Engineer: The target is the bacterial addiction module antidote protein HigA: MKMHNPPHPGLVLREYIEGMKIGEVAQKLGVSRISLSRILNGKTAITPEMATRIGLALNNSPSMWLGMQADYDLWQIEQNQTFHITPIYA

The starting binder is: DELEEIFEKFLKKAKGVLSEEQLKLFAAYFRARAKEARRKGSEEEAPEDIIEFVRINFEHFFAELAKEQQ

Analyst: All structures and binding effects here are predictions, so experiments might show something different.

Engineer: Would you keep the binder's F26Y/F53L variant or drop it?

Analyst: Drop it; predicted binding suffers badly. Originally, F26 in helix 2 rests against target M1 and M3, and F53 in helix 3 against target M3 and P7. The variant has no reliable placement. An added hydroxyl and a lost ring may disturb this nonpolar packing, but neither swap can be singled out. The starting design remains the template, our best so far.

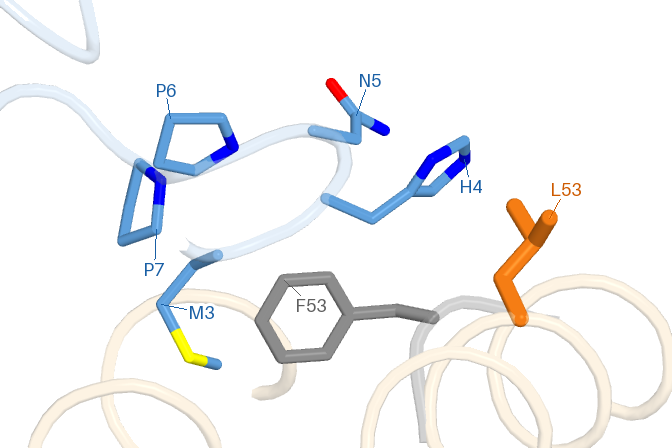
F53L is overlaid on the earlier pose near target M3 and P7, with the old side chain gray, the new one orange and target residues blue. Throughout, dashed lines are the polar contacts of just the one model drawn; the discussion ignores those that don't recur across predictions.

Engineer: Does R31Y/E36F retain, exceed or fall short of the template's binding?

Analyst: It falls short in the prediction. These helix 2 positions still touch target E15 and L11, respectively, but binder R39 now sits near target R14. Repulsion between those positive charges may contribute.

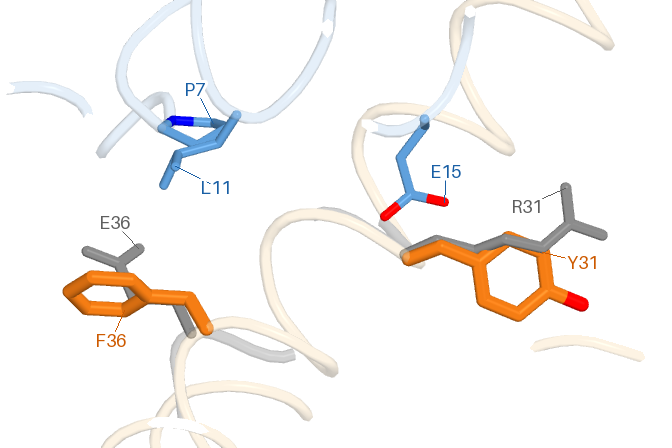
R31Y and E36F are shown with target P7, L11 and E15.

Engineer: Does L25A/Y29R/F30Q/F61L hurt or help binding?

Analyst: It hurts predicted binding greatly, leaving no dependable pose. In the template, L25 meets target M64 and M68, Y29 covers target M3, P7, V12 and M68, F30 grazes target M3, and F61 meets target M1. Shrinking hydrophobic side chains and bringing charge to that greasy surface probably undermines the fit.

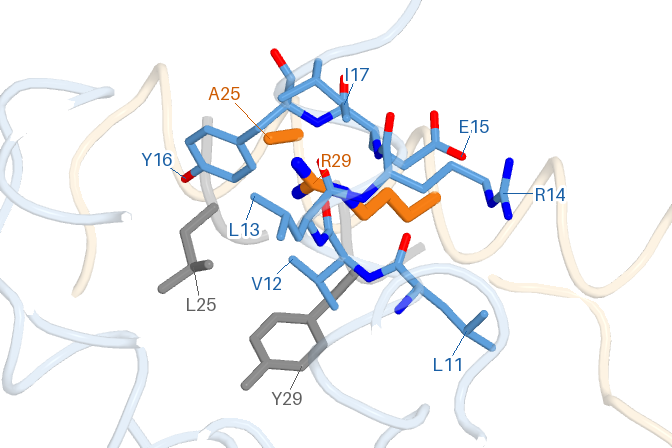
Y29R and L25A are overlaid on the earlier pose beside target V12, E15 and Y16.

Engineer: If the binder carried E21Q/Y29F/R31N/R33I, would binding get stronger?

Analyst: Yes, it is predicted to strengthen, and this becomes the template. Along helix 2, Q21 gains a hydrogen bond to target Y16, and I33 packs against target P7, which arginine only brushed. F29 and N31 keep their predecessors' partners. The pose shifts, with binder L25 trading target M68 for Y16 and W65. Less polar side chains plausibly suit the patch around target P7, though the four swaps share the credit.

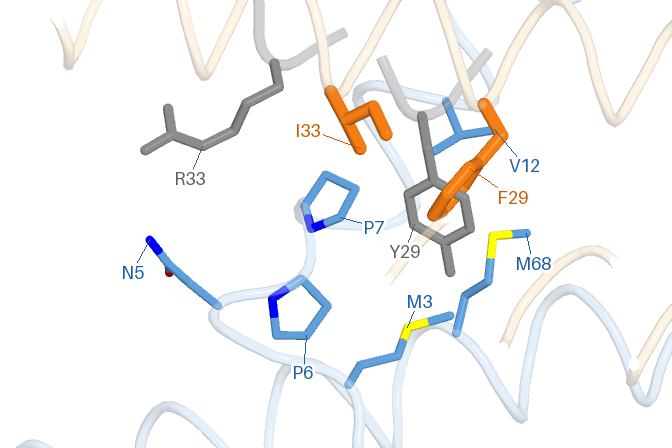
Y29F and R33I appear with target M3, P7, V12 and M68.

Engineer: Would you keep or drop F29G/I33T/F61Y/L65F?

Analyst: Drop it; modelled binding suffers. Glycine gives up F29's broad packing and only grazes target V12, while T33 scarcely reaches target P7. In helix 3, F61 touches target M3, M64 and M68, but tyrosine keeps only the last; position 65 stays on target M64. Lost hydrophobic coverage is the likely cost.

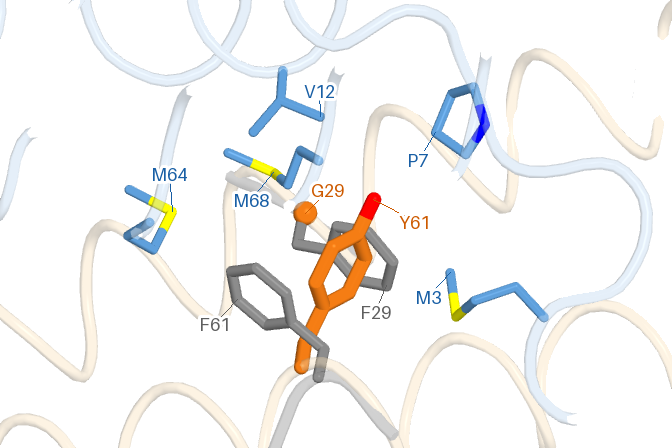
F61Y and F29G are drawn with target M3, V12, M64 and M68.

Engineer: Does K35Y/F53I match, exceed or fall short of the template?

Analyst: Its predicted binding falls short. K35 in helix 2 forms a salt bridge with target E15, whereas tyrosine finds no lasting partner. Position 53 keeps target H4 but loses N5. The missing charge pair may matter, although it isn't isolated here.

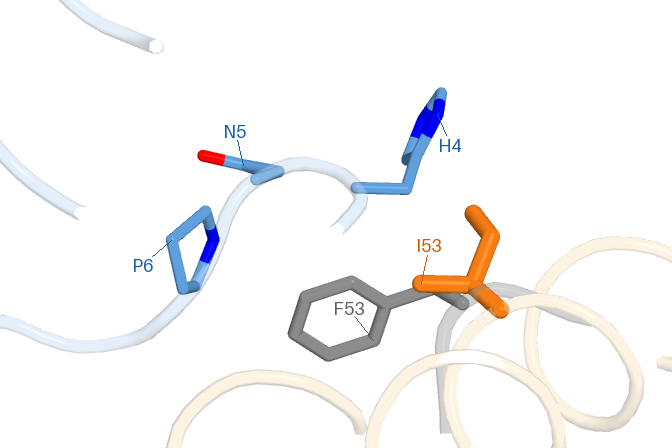
F53I is shown beside target H4, N5 and P6.

Engineer: Say whether A28P/I56S/N57R/E68R hurts or helps.

Analyst: It hurts severely in the prediction, and the pose becomes uncertain. Binder A28 normally lies against target E15 and Y16, and proline there could distort helix 2. The helix 3 swaps endanger I56's packing against target H4, N57's hydrogen bond to that residue's backbone, and E68's hydrogen bond to target S61.

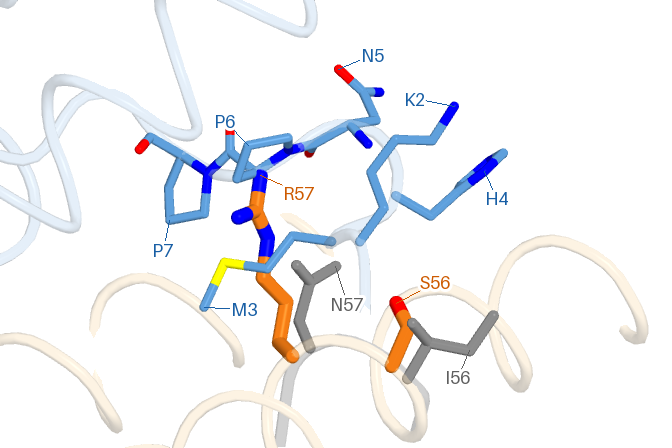
N57R and I56S are superimposed on the earlier pose near target M3 and H4.

Engineer: With F53V/E64R, would binding get stronger?

Analyst: Yes, computed binding strengthens, and both swaps join the template. In helix 3, R64 keeps the contact with target M64, adds G67 and forms a salt bridge with target D71. Offering that acid a positive partner plausibly helps. Meanwhile V53 retains only target H4, and binder H60 gains a hydrogen bond to the backbone of target K2.

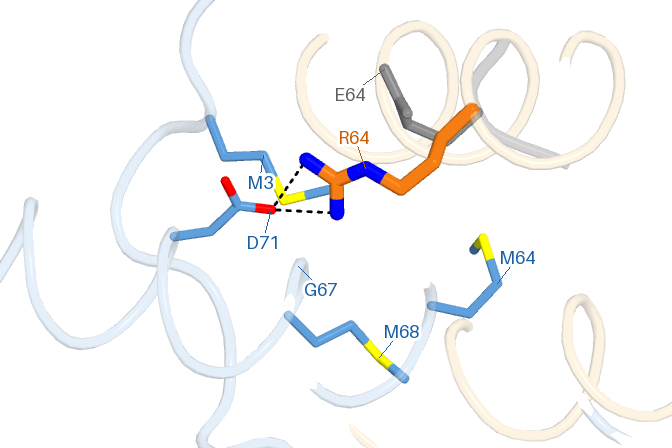
E64R appears with target M64, G67 and D71.

Engineer: Would you keep R38E/H60I or drop it?

Analyst: Keep it; predicted binding improves, making this the template. Position 38 has no stable target contact before or after. In helix 3, I60 covers target M1, K2 and M3 as histidine did, without the backbone hydrogen bond, and binder I56 gains target M1. Isoleucine may suit those methionines, but other contacts disappear, including Q21's bond to target Y16, so the explanation is incomplete.

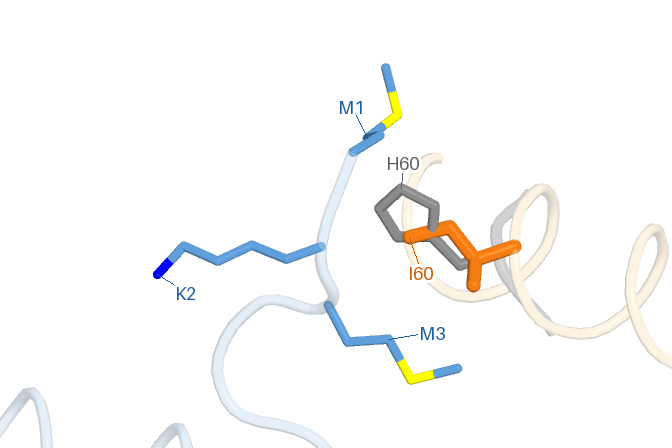
H60I is drawn against target M1, K2 and M3.

Engineer: Does A28F/K35R retain, exceed or fall short of the template's binding?

Analyst: It falls far short, with a different predicted pose. Position 28 leaves target E15 and Y16 for the patch around M3, P7 and V12, while position 35 switches its salt bridge from target E15 to D71. The ring probably cannot fit where alanine sits.

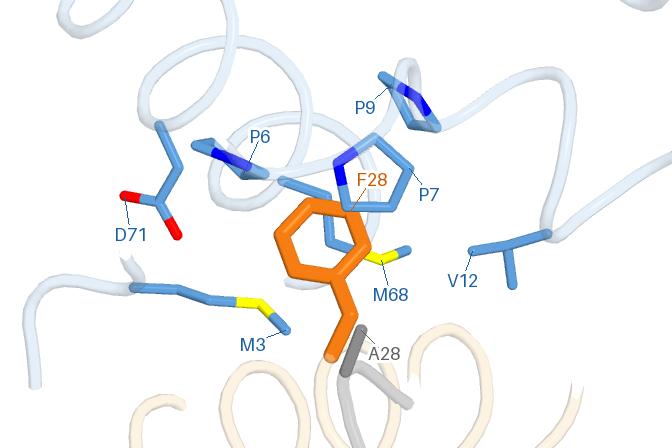
A28F is shown near target M3, P7 and V12, with the old binder overlaid on the new pose.

Engineer: Does F29M/A32G help or hurt?

Analyst: It hurts modelled binding. At position 29, methionine keeps target M3 and V12 but trades P7 for M68. Nearby A32 nestles against target P7, L11 and V12, packing that glycine largely loses. Glycine may also loosen helix 2, and new contacts elsewhere apparently don't compensate.

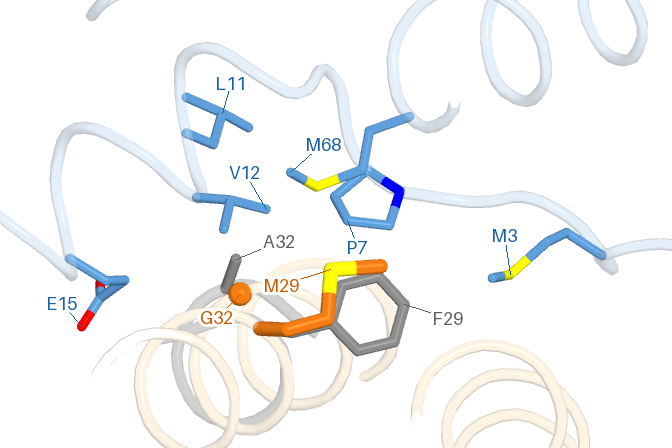
F29M and A32G appear with target M3, P7, L11 and V12.

Engineer: If the binder carried I33L/I60M/F61R/R64Q, would it bind more strongly?

Analyst: No, it is predicted to weaken sharply. L33 and M60 keep the same partners. Q64 loses the salt bridge to target D71 and R61 picks it up, but that puts a charge among target M3, M64 and M68, which is probably costly. Binder F29 also loses target M3.

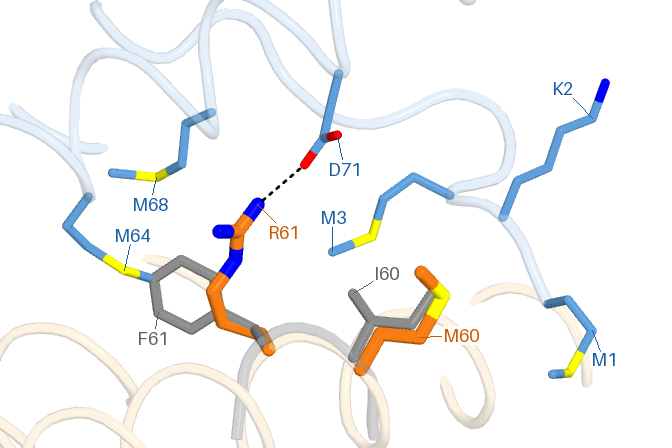
F61R and I60M are shown with target M1, M3, M64, M68 and D71.

Engineer: Is K24Y/F61L one to keep or drop?

Analyst: Drop it; computed binding suffers heavily, and no trustworthy pose emerges. The template's K24 in helix 2 lies against target Y16, and F61 spans target M3, M64 and M68. Leucine may fill that patch poorly, but tyrosine at 24 could also be responsible.

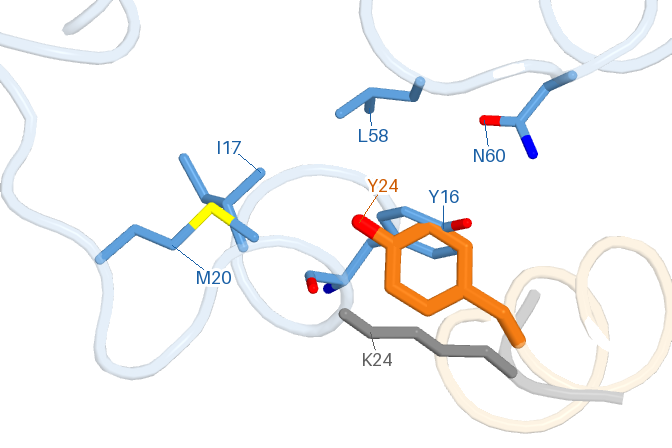
K24Y is overlaid on the earlier pose near target Y16, M20 and N60.

Engineer: Does Q21V/K24W/F61L/E68L match, beat or trail the template?

Analyst: It trails far behind in predicted binding, and docks differently. V21 loses glutamine's faint contacts, and W24 leaves target Y16 for N5, P7 and L11. L61 moves from the target's methionines to Y16, and L68 from target S61 and M64 to E18. This again suggests that binder K24, F61 or both help hold the pose.

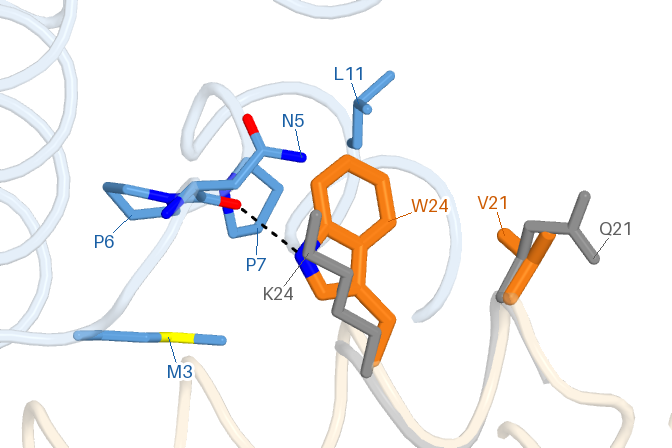
K24W and Q21V appear with target N5, P7 and L11, with the old binder placed on the new pose.

Engineer: Say whether I6L/V53E hurts or helps.

Analyst: It helps predicted binding, and both swaps enter the template. Position 6 in helix 1 has no persistent target contact either way. E53 touches target H4 as valine did, binder I56 regains that histidine, and binder K40 loses a hydrogen bond to target N5. These small changes don't clearly explain the gain.

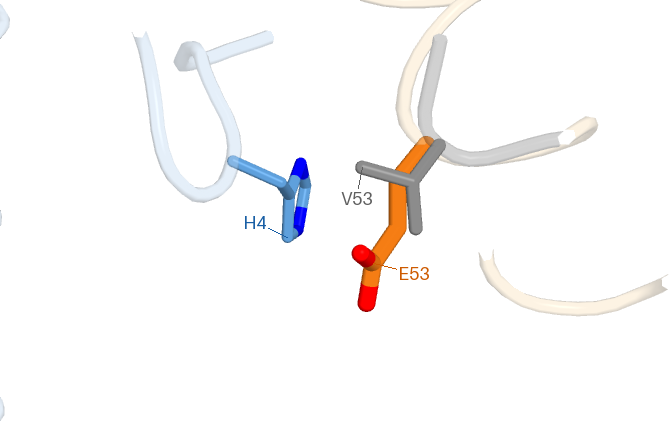
V53E is drawn beside target H4.

Engineer: Would F29V/L65A make binding stronger?

Analyst: No, it is expected to weaken greatly. V29 keeps target V12 but loses M3 and P7, and A65 hardly reaches leucine's partner, target M64. Binder F61 also loses target M3 and M68. The smaller side chains seem to leave the hydrophobic center underfilled.

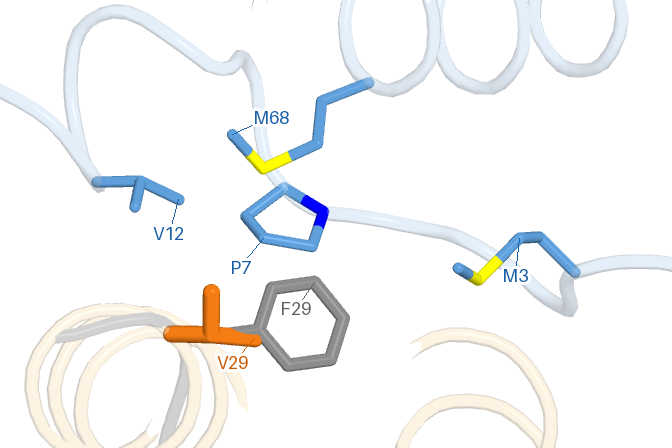
F29V is shown with target M3, P7, V12 and M68.

Engineer: Would you keep or drop N31R/E36Q?

Analyst: Either way; predicted binding hardly shifts, so the template stays. R31 adds a salt bridge and a backbone hydrogen bond to the existing contact with target E15. Q36 bonds to the backbone of target N5, whereas glutamate only skimmed target L11. Binder I56 loses target H4, however, and the new polar bonds may do little more than replace bonds to water.

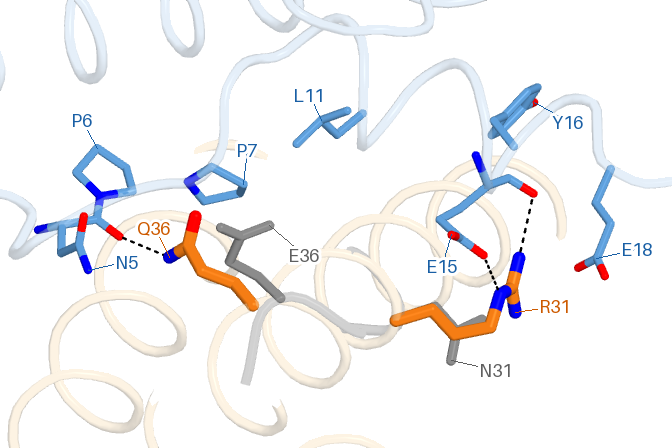
N31R and E36Q appear with target N5, L11 and E15.

Engineer: Does D1S/L25D retain, exceed or fall short of the template's binding?

Analyst: It falls short in the prediction. Position 1, in a loop, has no regular target contact in either form. L25 packs against target Y16, M64 and W65; aspartate hydrogen-bonds to target Y16 and N60 but loses W65, while binder K24 loses target Y16. Burying an acid there probably costs more than those bonds return.

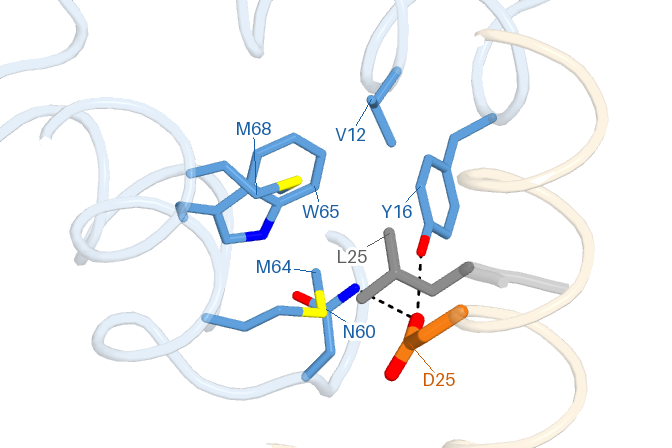
L25D is drawn with target Y16, N60, M64 and W65.

Engineer: Which design is best overall?

Analyst: The template carrying I6L/E21Q/Y29F/R31N/R33I/R38E/F53E/H60I/E64R. It has a confidently modelled interface and is predicted to bind far better than the start: DELEELFEKFLKKAKGVLSEQQLKLFAAFFNAIAKEAERKGSEEEAPEDIIEEVRINFEIFFARLAKEQQ

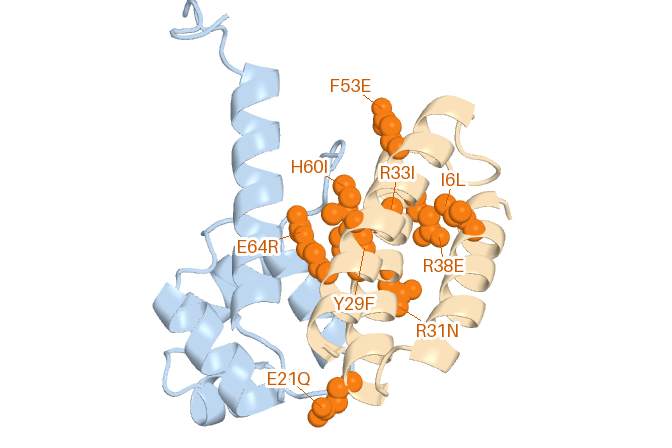
The final complex shows the target in pale blue and the binder in pale orange, with side chains changed from the start as orange spheres.

Engineer: What does this target want from a binder?

Analyst: The predictions favor a hydrophobic face across helices 2 and 3, although the swaps come in groups, so individual roles are inferred. On helix 2, that means leucine at 25 against target Y16, M64 and W65, an aromatic ring at 29 over target M3, P7 and V12, isoleucine at 33, and small alanines at 28 and 32. On helix 3, nonpolar I60, F61 and L65 cover the target's methionines.

Around that center, they favor binder K35 and R64 pairing with target E15 and D71, respectively, binder K24 against target Y16, and hydrogen bonds from binder N57 and E68 to the target's H4 backbone and S61. Position 53 needs no ring. Predicted binding is poorer in variants that put charge at 25, 29 or 61, shrink 29 or 61, place bulk or proline at 28, or put glycine at 32, and extra polar bonds alone do not ensure a gain.